Scientist: The target is an SIS domain-containing protein from the Terrabacteria group, possibly just one domain of it, and the binder is an 88-residue minibinder.

Target sequence: MAAGLALVAAYRAGGKLLIFGNGGSAADSQHIAAEFVGRFYLERRALPAMALNVNSSAVTAIGNDLGFDVVFARQLEAFGRVGDVAMGLSTSGDSANVVAGLRRARESGLVTVALVGASGGRMAAYADHLVTIPSTDTPRIQETHILLGHIWSEMVEVALFGTPTW

Starting design: SDDDDADPDDSDDTKDLKREFKKLYVKHMKRLILGILRALDLSDEEMEEKFEEDLKLVAEVARNLGLSEKSIEKIIARLREGYDEFKN

How does the binder sit?

Colleague: All the structures and outcomes here are computed, so a change in binding is a prediction and never a measurement. The binder's first helix lays Leu17, Phe21, Leu24 and Met29 across a largely nonpolar surface that includes the target's Leu5, Leu147, Ile151 and Met155. The binder's Asp13 forms a salt bridge with target Arg12, while its Lys27 and His28 both engage target Glu154. The second helix reaches a target strand and the adjoining loop, where binder Asn64 hydrogen-bonds to target Thr132 and binder Val61 rests against target Pro134.

Scientist: What does E20V do in the first helix?

Colleague: It is predicted to improve binding. The binder's Glu20 touches target Val158, and valine keeps that contact while adding the target's Met155 and Trp166. The binder's Lys23 and Leu24 also come against Trp166, and its Leu17 reaches target Ala159. These partners are hydrophobic, so a compact nonpolar side chain probably suits them better than a carboxylate, which is costly to shield from water. This variant becomes the baseline, the design that further changes are made on and compared with.

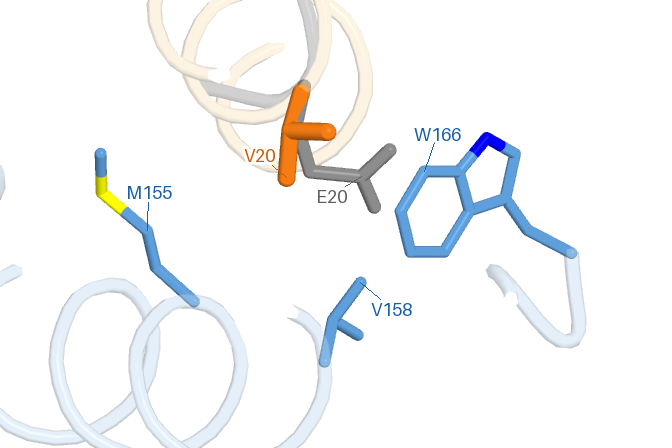
E20V is shown with the old side chain in gray, the new one in orange, and target residues Met155, Val158 and Trp166 in blue. Here and below, any dashes link polar atoms that lie close in one sampled model; the text follows the consensus of the predictions, so the two can differ.

Scientist: What about L24D+N64Q, a change in each helix?

Colleague: The calculation strongly disfavors it, and yields no reliable placement of the binder, so the new contacts are unknown. In the baseline, binder Leu24 lies against the target's Glu154, Met155 and Trp166, and binder Asn64 hydrogen-bonds to target Thr132, including its backbone. Aspartate would bring a negative charge near Glu154 and those nonpolar groups, while the longer glutamine might misplace its amide. Either could be responsible, and neither is kept.

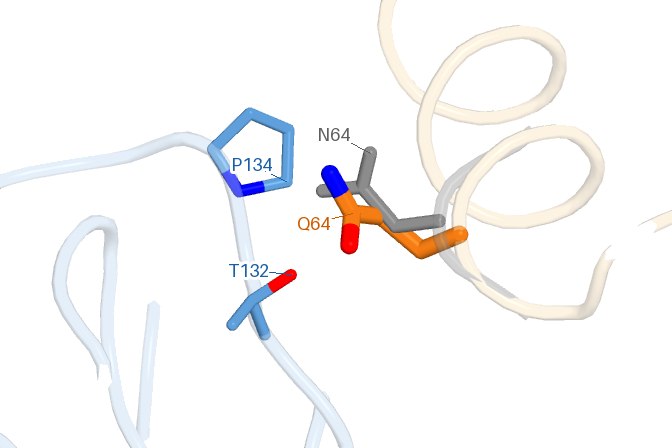
N64Q is shown near target Thr132 and Pro134, with the variant superimposed on the baseline's pose.

Scientist: And E48A+L57T, both in the second helix?

Colleague: That pair is predicted to be neutral. Binder position 48 has no persistent contact with the target as either glutamate or alanine. The binder's Leu57 touches target Pro134, and the smaller, more polar threonine lets that go, which suggests that this leucine contact contributes little. The baseline stays as it is.

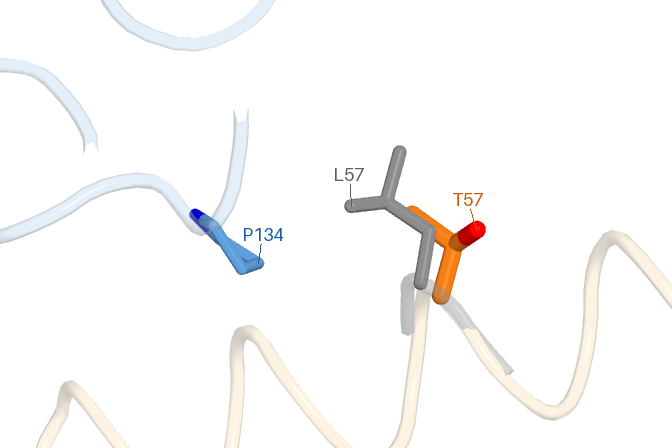
L57T is shown beside target Pro134.

Scientist: How does N64M fare by itself?

Colleague: The modelled interaction gets weaker. Methionine cannot reproduce the hydrogen bonds from binder Asn64 to target Thr132, and it only grazes Thr132 and Pro134. Nearby, binder Leu57 loses target Pro134 and binder Leu65 loses target Val131. I infer that the asparagine helps hold the second helix against the target strand, so it stays.

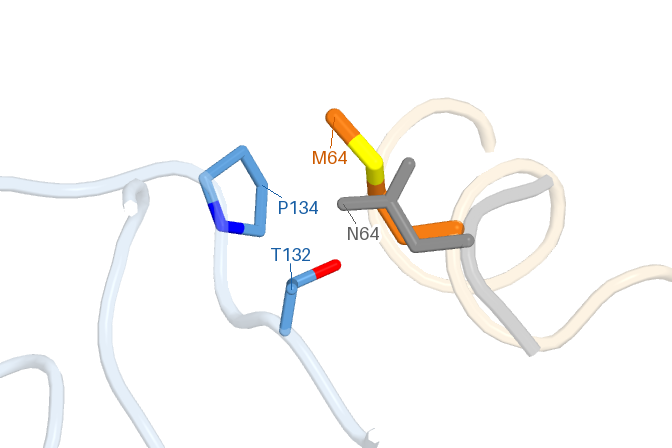
N64M is shown with target Thr132 and Pro134.

Scientist: What happens next door, with L65F?

Colleague: It is predicted to be deleterious. Phenylalanine meets the same target residues as the binder's Leu65, namely Val131 and Leu148, so the larger ring finds no new partner. Meanwhile binder Leu57 comes away from target Pro134, and binder Asp5 from target Met1. The rigid ring may nudge the binder out of its fit. Leucine is retained.

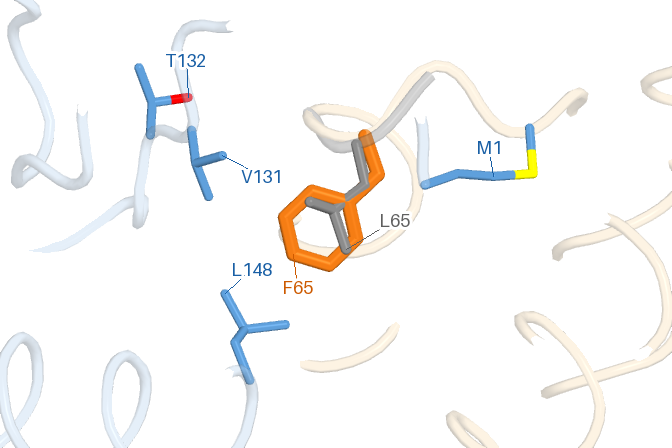
L65F is shown among target Met1, Val131, Thr132 and Leu148.

Scientist: Suppose the changes are H28R+N64S.

Colleague: Together they are predicted to be severely damaging. The binder's His28 nestles among the target's Phe40, Leu147, His150 and Ile151 and hydrogen-bonds to Glu154. Arginine makes a salt bridge with Glu154 instead, but loses His150. At binder position 64, serine gives up the hydrogen bonds to target Thr132, perhaps because it is too short, and merely brushes Thr132 and Pro134. The blame cannot be divided, but the new salt bridge does not rescue the pair, and both are dropped.

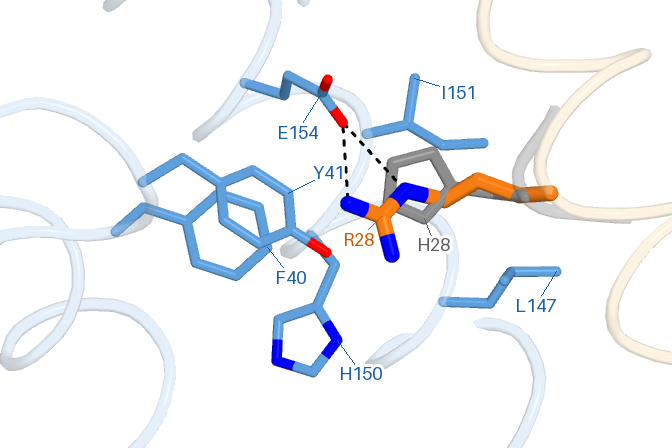
H28R is shown with target Phe40, Tyr41, Leu147, His150, Ile151 and Glu154.

Scientist: What do the predictions say about D5A+E60D?

Colleague: That variant is disfavored by the calculation. Binder Asp5, in a loop, touches target Met1, and alanine no longer does. In the second helix, shortening binder Glu60 to aspartate preserves the charge and the contact with target Pro134, although binder Leu65 loses target Val131. Aspartate is generally less comfortable in a helix than glutamate, which might matter, but the lost loop contact could matter too. The baseline is unchanged.

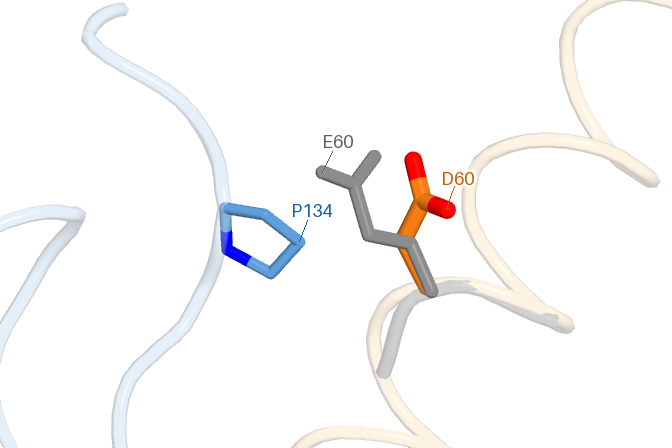
E60D is shown next to target Pro134.

Scientist: And if the variant is V20I+L65F?

Colleague: It is predicted to impair binding. Isoleucine at binder position 20 holds on to target Met155 but loses the valine's contacts with Val158 and Trp166. Binder Leu17 trades target Ala159 for Val8. Phe65 again meets target Val131 and Leu148, and binder Leu57 again leaves target Pro134. Since L65F is unfavorable alone, the result cannot be pinned on isoleucine, even though its contacts look poorer. Val20 and Leu65 remain.

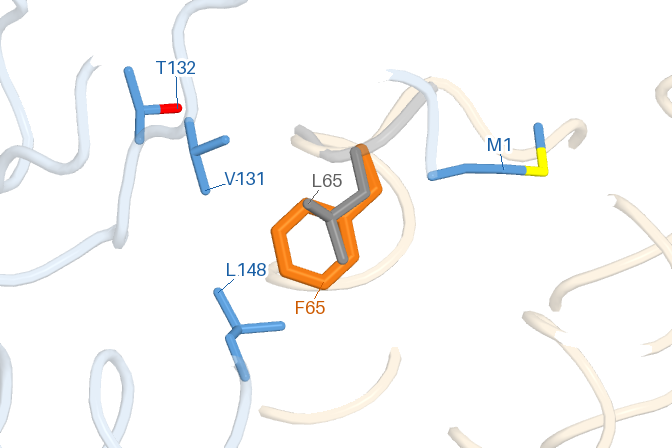
L65F is shown with target Met1, Val131, Thr132 and Leu148.

Scientist: Back in the first helix, what does K18F do?

Colleague: The modelled interaction weakens. The binder's Lys18 lies against the target's Met1 and Leu5, and phenylalanine touches the same residues, so the contacts do not explain the result. Lysine may suit this spot because its flexible carbon chain can cover nonpolar groups while its charged tip stays in water. It is left in place.

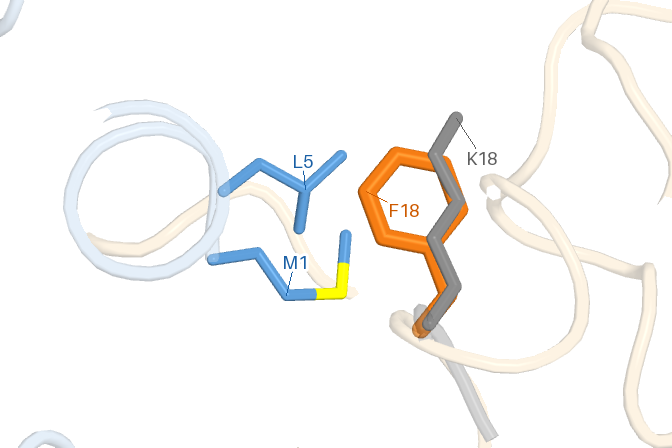
K18F is shown beside target Met1 and Leu5.

Scientist: How about M29W+R31S, farther along that helix?

Colleague: Those changes are predicted to be advantageous. Binder Met29 touches target Leu147, whereas tryptophan spans both Leu147 and Thr144. Binder Val61 also gains target Ile133. The binder's Arg31 only skims target Tyr41, and serine has no lasting contact there. The broad indole ring plausibly fills the space better, though removing the arginine may also help. Both changes go into the new baseline.

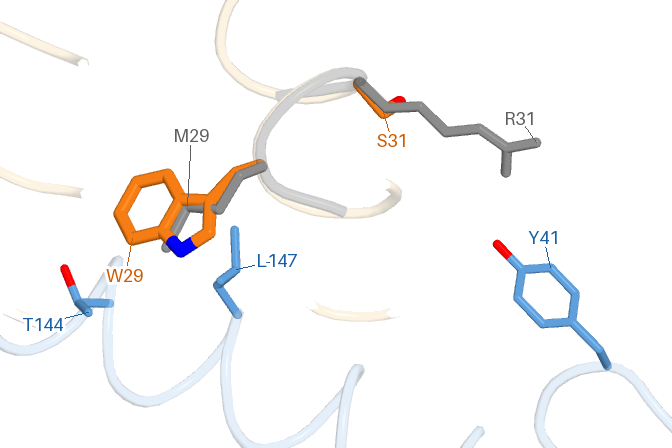
M29W+R31S is shown with target Tyr41, Thr144 and Leu147.

Scientist: What comes of K18E+K23Y?

Colleague: It is predicted to be highly deleterious. The binder's Lys18 had been covering target Met1 and Leu5, and its Lys23 target Trp166, but neither replacement keeps a stable contact. The binder shifts its position, its Asp5 losing target Met1 and its Val61 losing target Thr144. Glutamate offers less nonpolar chain than lysine and reverses the charge, while tyrosine does not settle against the tryptophan as one might hope. Either could drive the shift, and both lysines stay.

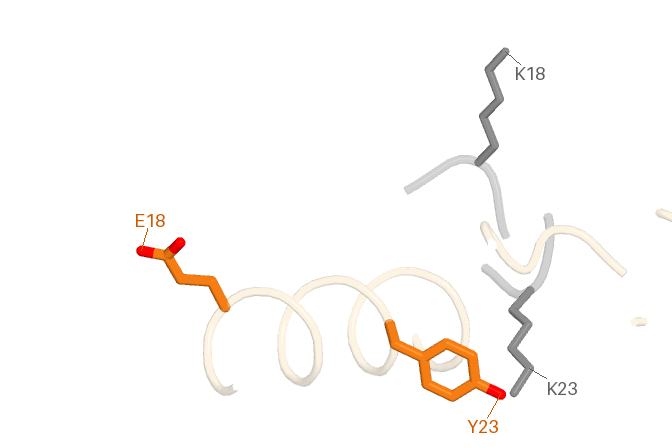
K18E+K23Y is shown with the baseline binder overlaid on the variant's pose, and no target residue lies near enough to be drawn.

Scientist: K18R+L24V keeps the charge at one position and the nonpolar character at the other. How does it do?

Colleague: The modelled interaction gets much weaker. Arginine at binder position 18 keeps target Met1 but loses Leu5. Valine at binder position 24 stays beside target Glu154 but exchanges the leucine's contact with Met155 for one with Ile151. Binder Val61 also loses target Ile133. Although the effects are not separated, reach and shape seem to matter beyond chemical class. Neither change is adopted.

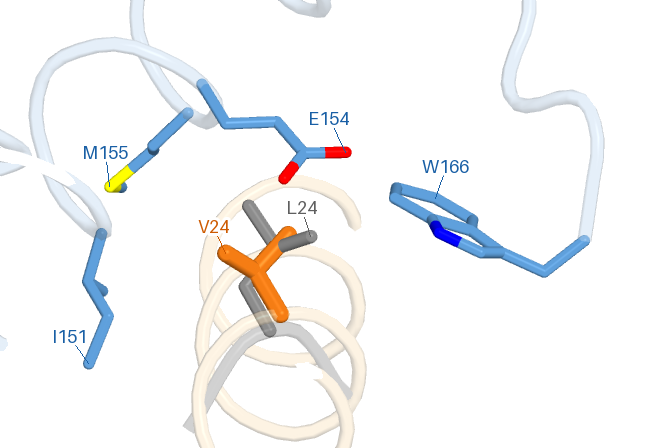
L24V is shown among target Ile151, Glu154, Met155 and Trp166.

Scientist: What is the effect of F21I?

Colleague: It is predicted to be damaging. The binder's Phe21 sits in the middle of the first helix's binding face, touching the target's Met1, Ile151 and Met155. Isoleucine keeps the methionines but no longer reaches Ile151. It is hydrophobic too, so the likely problem is space left unfilled without the ring. Phenylalanine is kept.

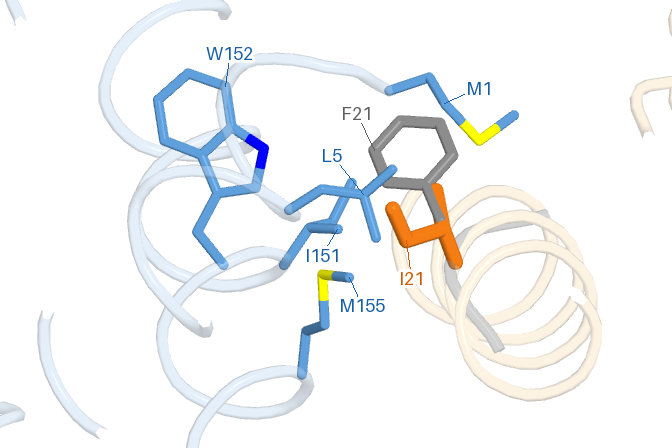
F21I is shown with target Met1, Leu5, Ile151, Trp152 and Met155.

Scientist: And L17W+K23L?

Colleague: That pair is heavily disfavored by the calculation. Tryptophan meets target Leu5 and Ala159 just as binder Leu17 does, while leucine at binder position 23 loses the lysine's contact with target Trp166. Elsewhere, the binder's Asp5, Lys18 and Val20 come away from the target's Met1, Leu5 and Val158, respectively. The bulky ring may prop the helix away from the surface, but the lysine's removal could also contribute. The baseline stands.

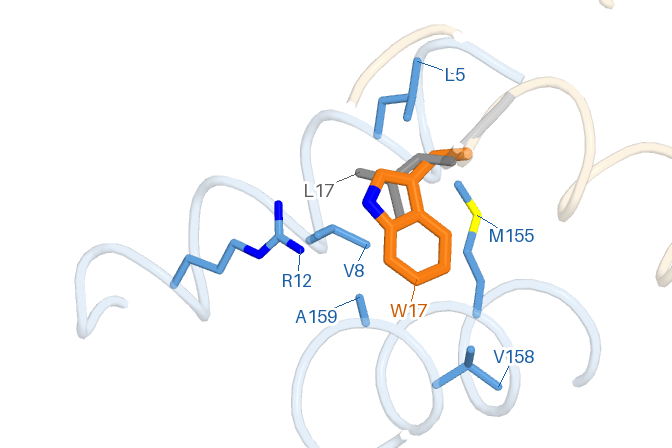
L17W is shown among target Leu5, Val8, Arg12, Met155, Val158 and Ala159.

Scientist: Where does K18L+F21M come out?

Colleague: It is predicted to impair binding substantially. Leucine at binder position 18 touches target Met1 but, unlike lysine, misses Leu5. Methionine at binder position 21 retains the phenylalanine's partners, the target's Met1, Ile151 and Met155. Binder Leu17 gains target Met155, and binder Asp5 loses target Met1. These modest differences hardly account for so large a decline, though a flexible methionine may fill the site less snugly than a ring. Both changes are discarded.

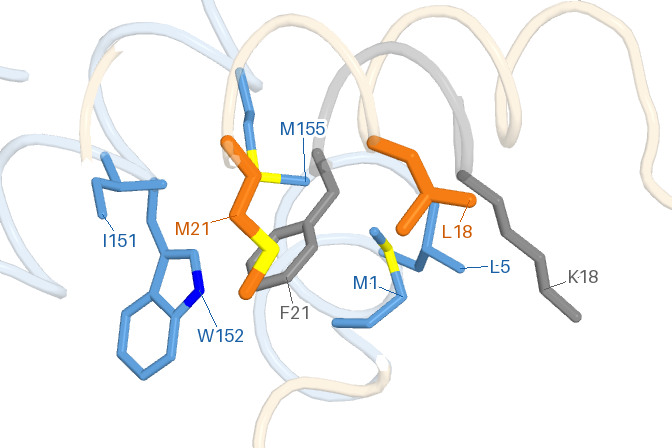
K18L+F21M is shown with target Met1, Leu5, Ile151, Trp152 and Met155.

Scientist: What about D16W+L57F?

Colleague: It is predicted to be beneficial. Binder Asp16, in the first helix, has no regular partner on the target, whereas tryptophan lies across the target's Val158 and Ala159. In the second helix, Phe57 keeps the leucine's contact with target Pro134 and adds Ile133, which binder Val61 gives up. Both rings appear to cover more nonpolar surface, and neither can be credited alone. They are carried forward together.

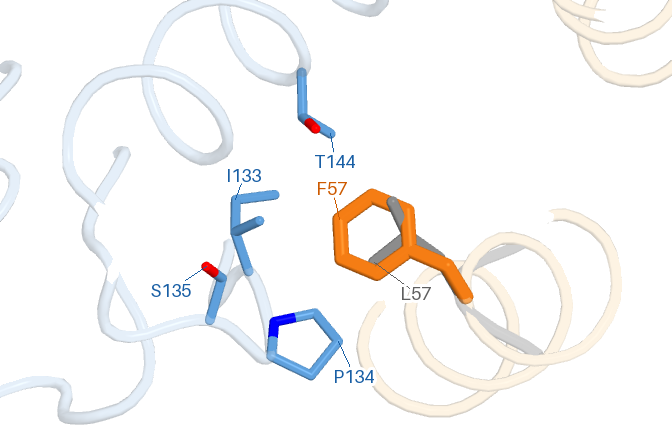
L57F is shown with target Ile133, Pro134, Ser135 and Thr144.

Scientist: Which design is best overall?

Colleague: That one, which carries D16W+E20V+M29W+R31S+L57F. Its predicted binding is far better than the starting design's, and its interface is modelled with confidence.

Final design: SDDDDADPDDSDDTKWLKRVFKKLYVKHWKSLILGILRALDLSDEEMEEKFEEDLKFVAEVARNLGLSEKSIEKIIARLREGYDEFKN

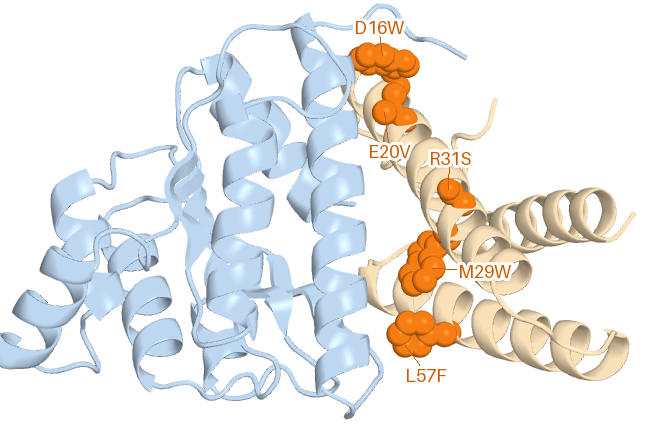
The whole final complex is shown with the target in pale blue, the binder in pale orange, and side chains that differ from the start as orange spheres.

Scientist: So what does this target want from a binder?

Colleague: The predictions favor a closely fitted nonpolar face on the binder's first helix, with compact Val20 against target Met155, Val158 and Trp166, and the ring of Phe21 reaching target Ile151. The binder's Leu17 and Leu24 complete that face, and its Leu65 meets target Val131. Aromatic rings at binder positions 16, 29 and 57, where they reach additional target residues, are favored too, though each appears only within a pair of changes.

On the polar side, the predictions favor keeping binder Asn64 for its hydrogen bonds to target Thr132, and binder Lys18 along target Met1 and Leu5. Evidence for the binder's Lys23 and His28 comes only from paired changes, and the salt bridges from its Asp13 and Lys27 persist but go untested.

The calculations argue against charge at binder position 20, and possibly 24, against a smaller side chain at 21, and against giving up the hydrogen bonds at 64. They also disfavor bulk that finds no new partner, as with phenylalanine at 18 or 65.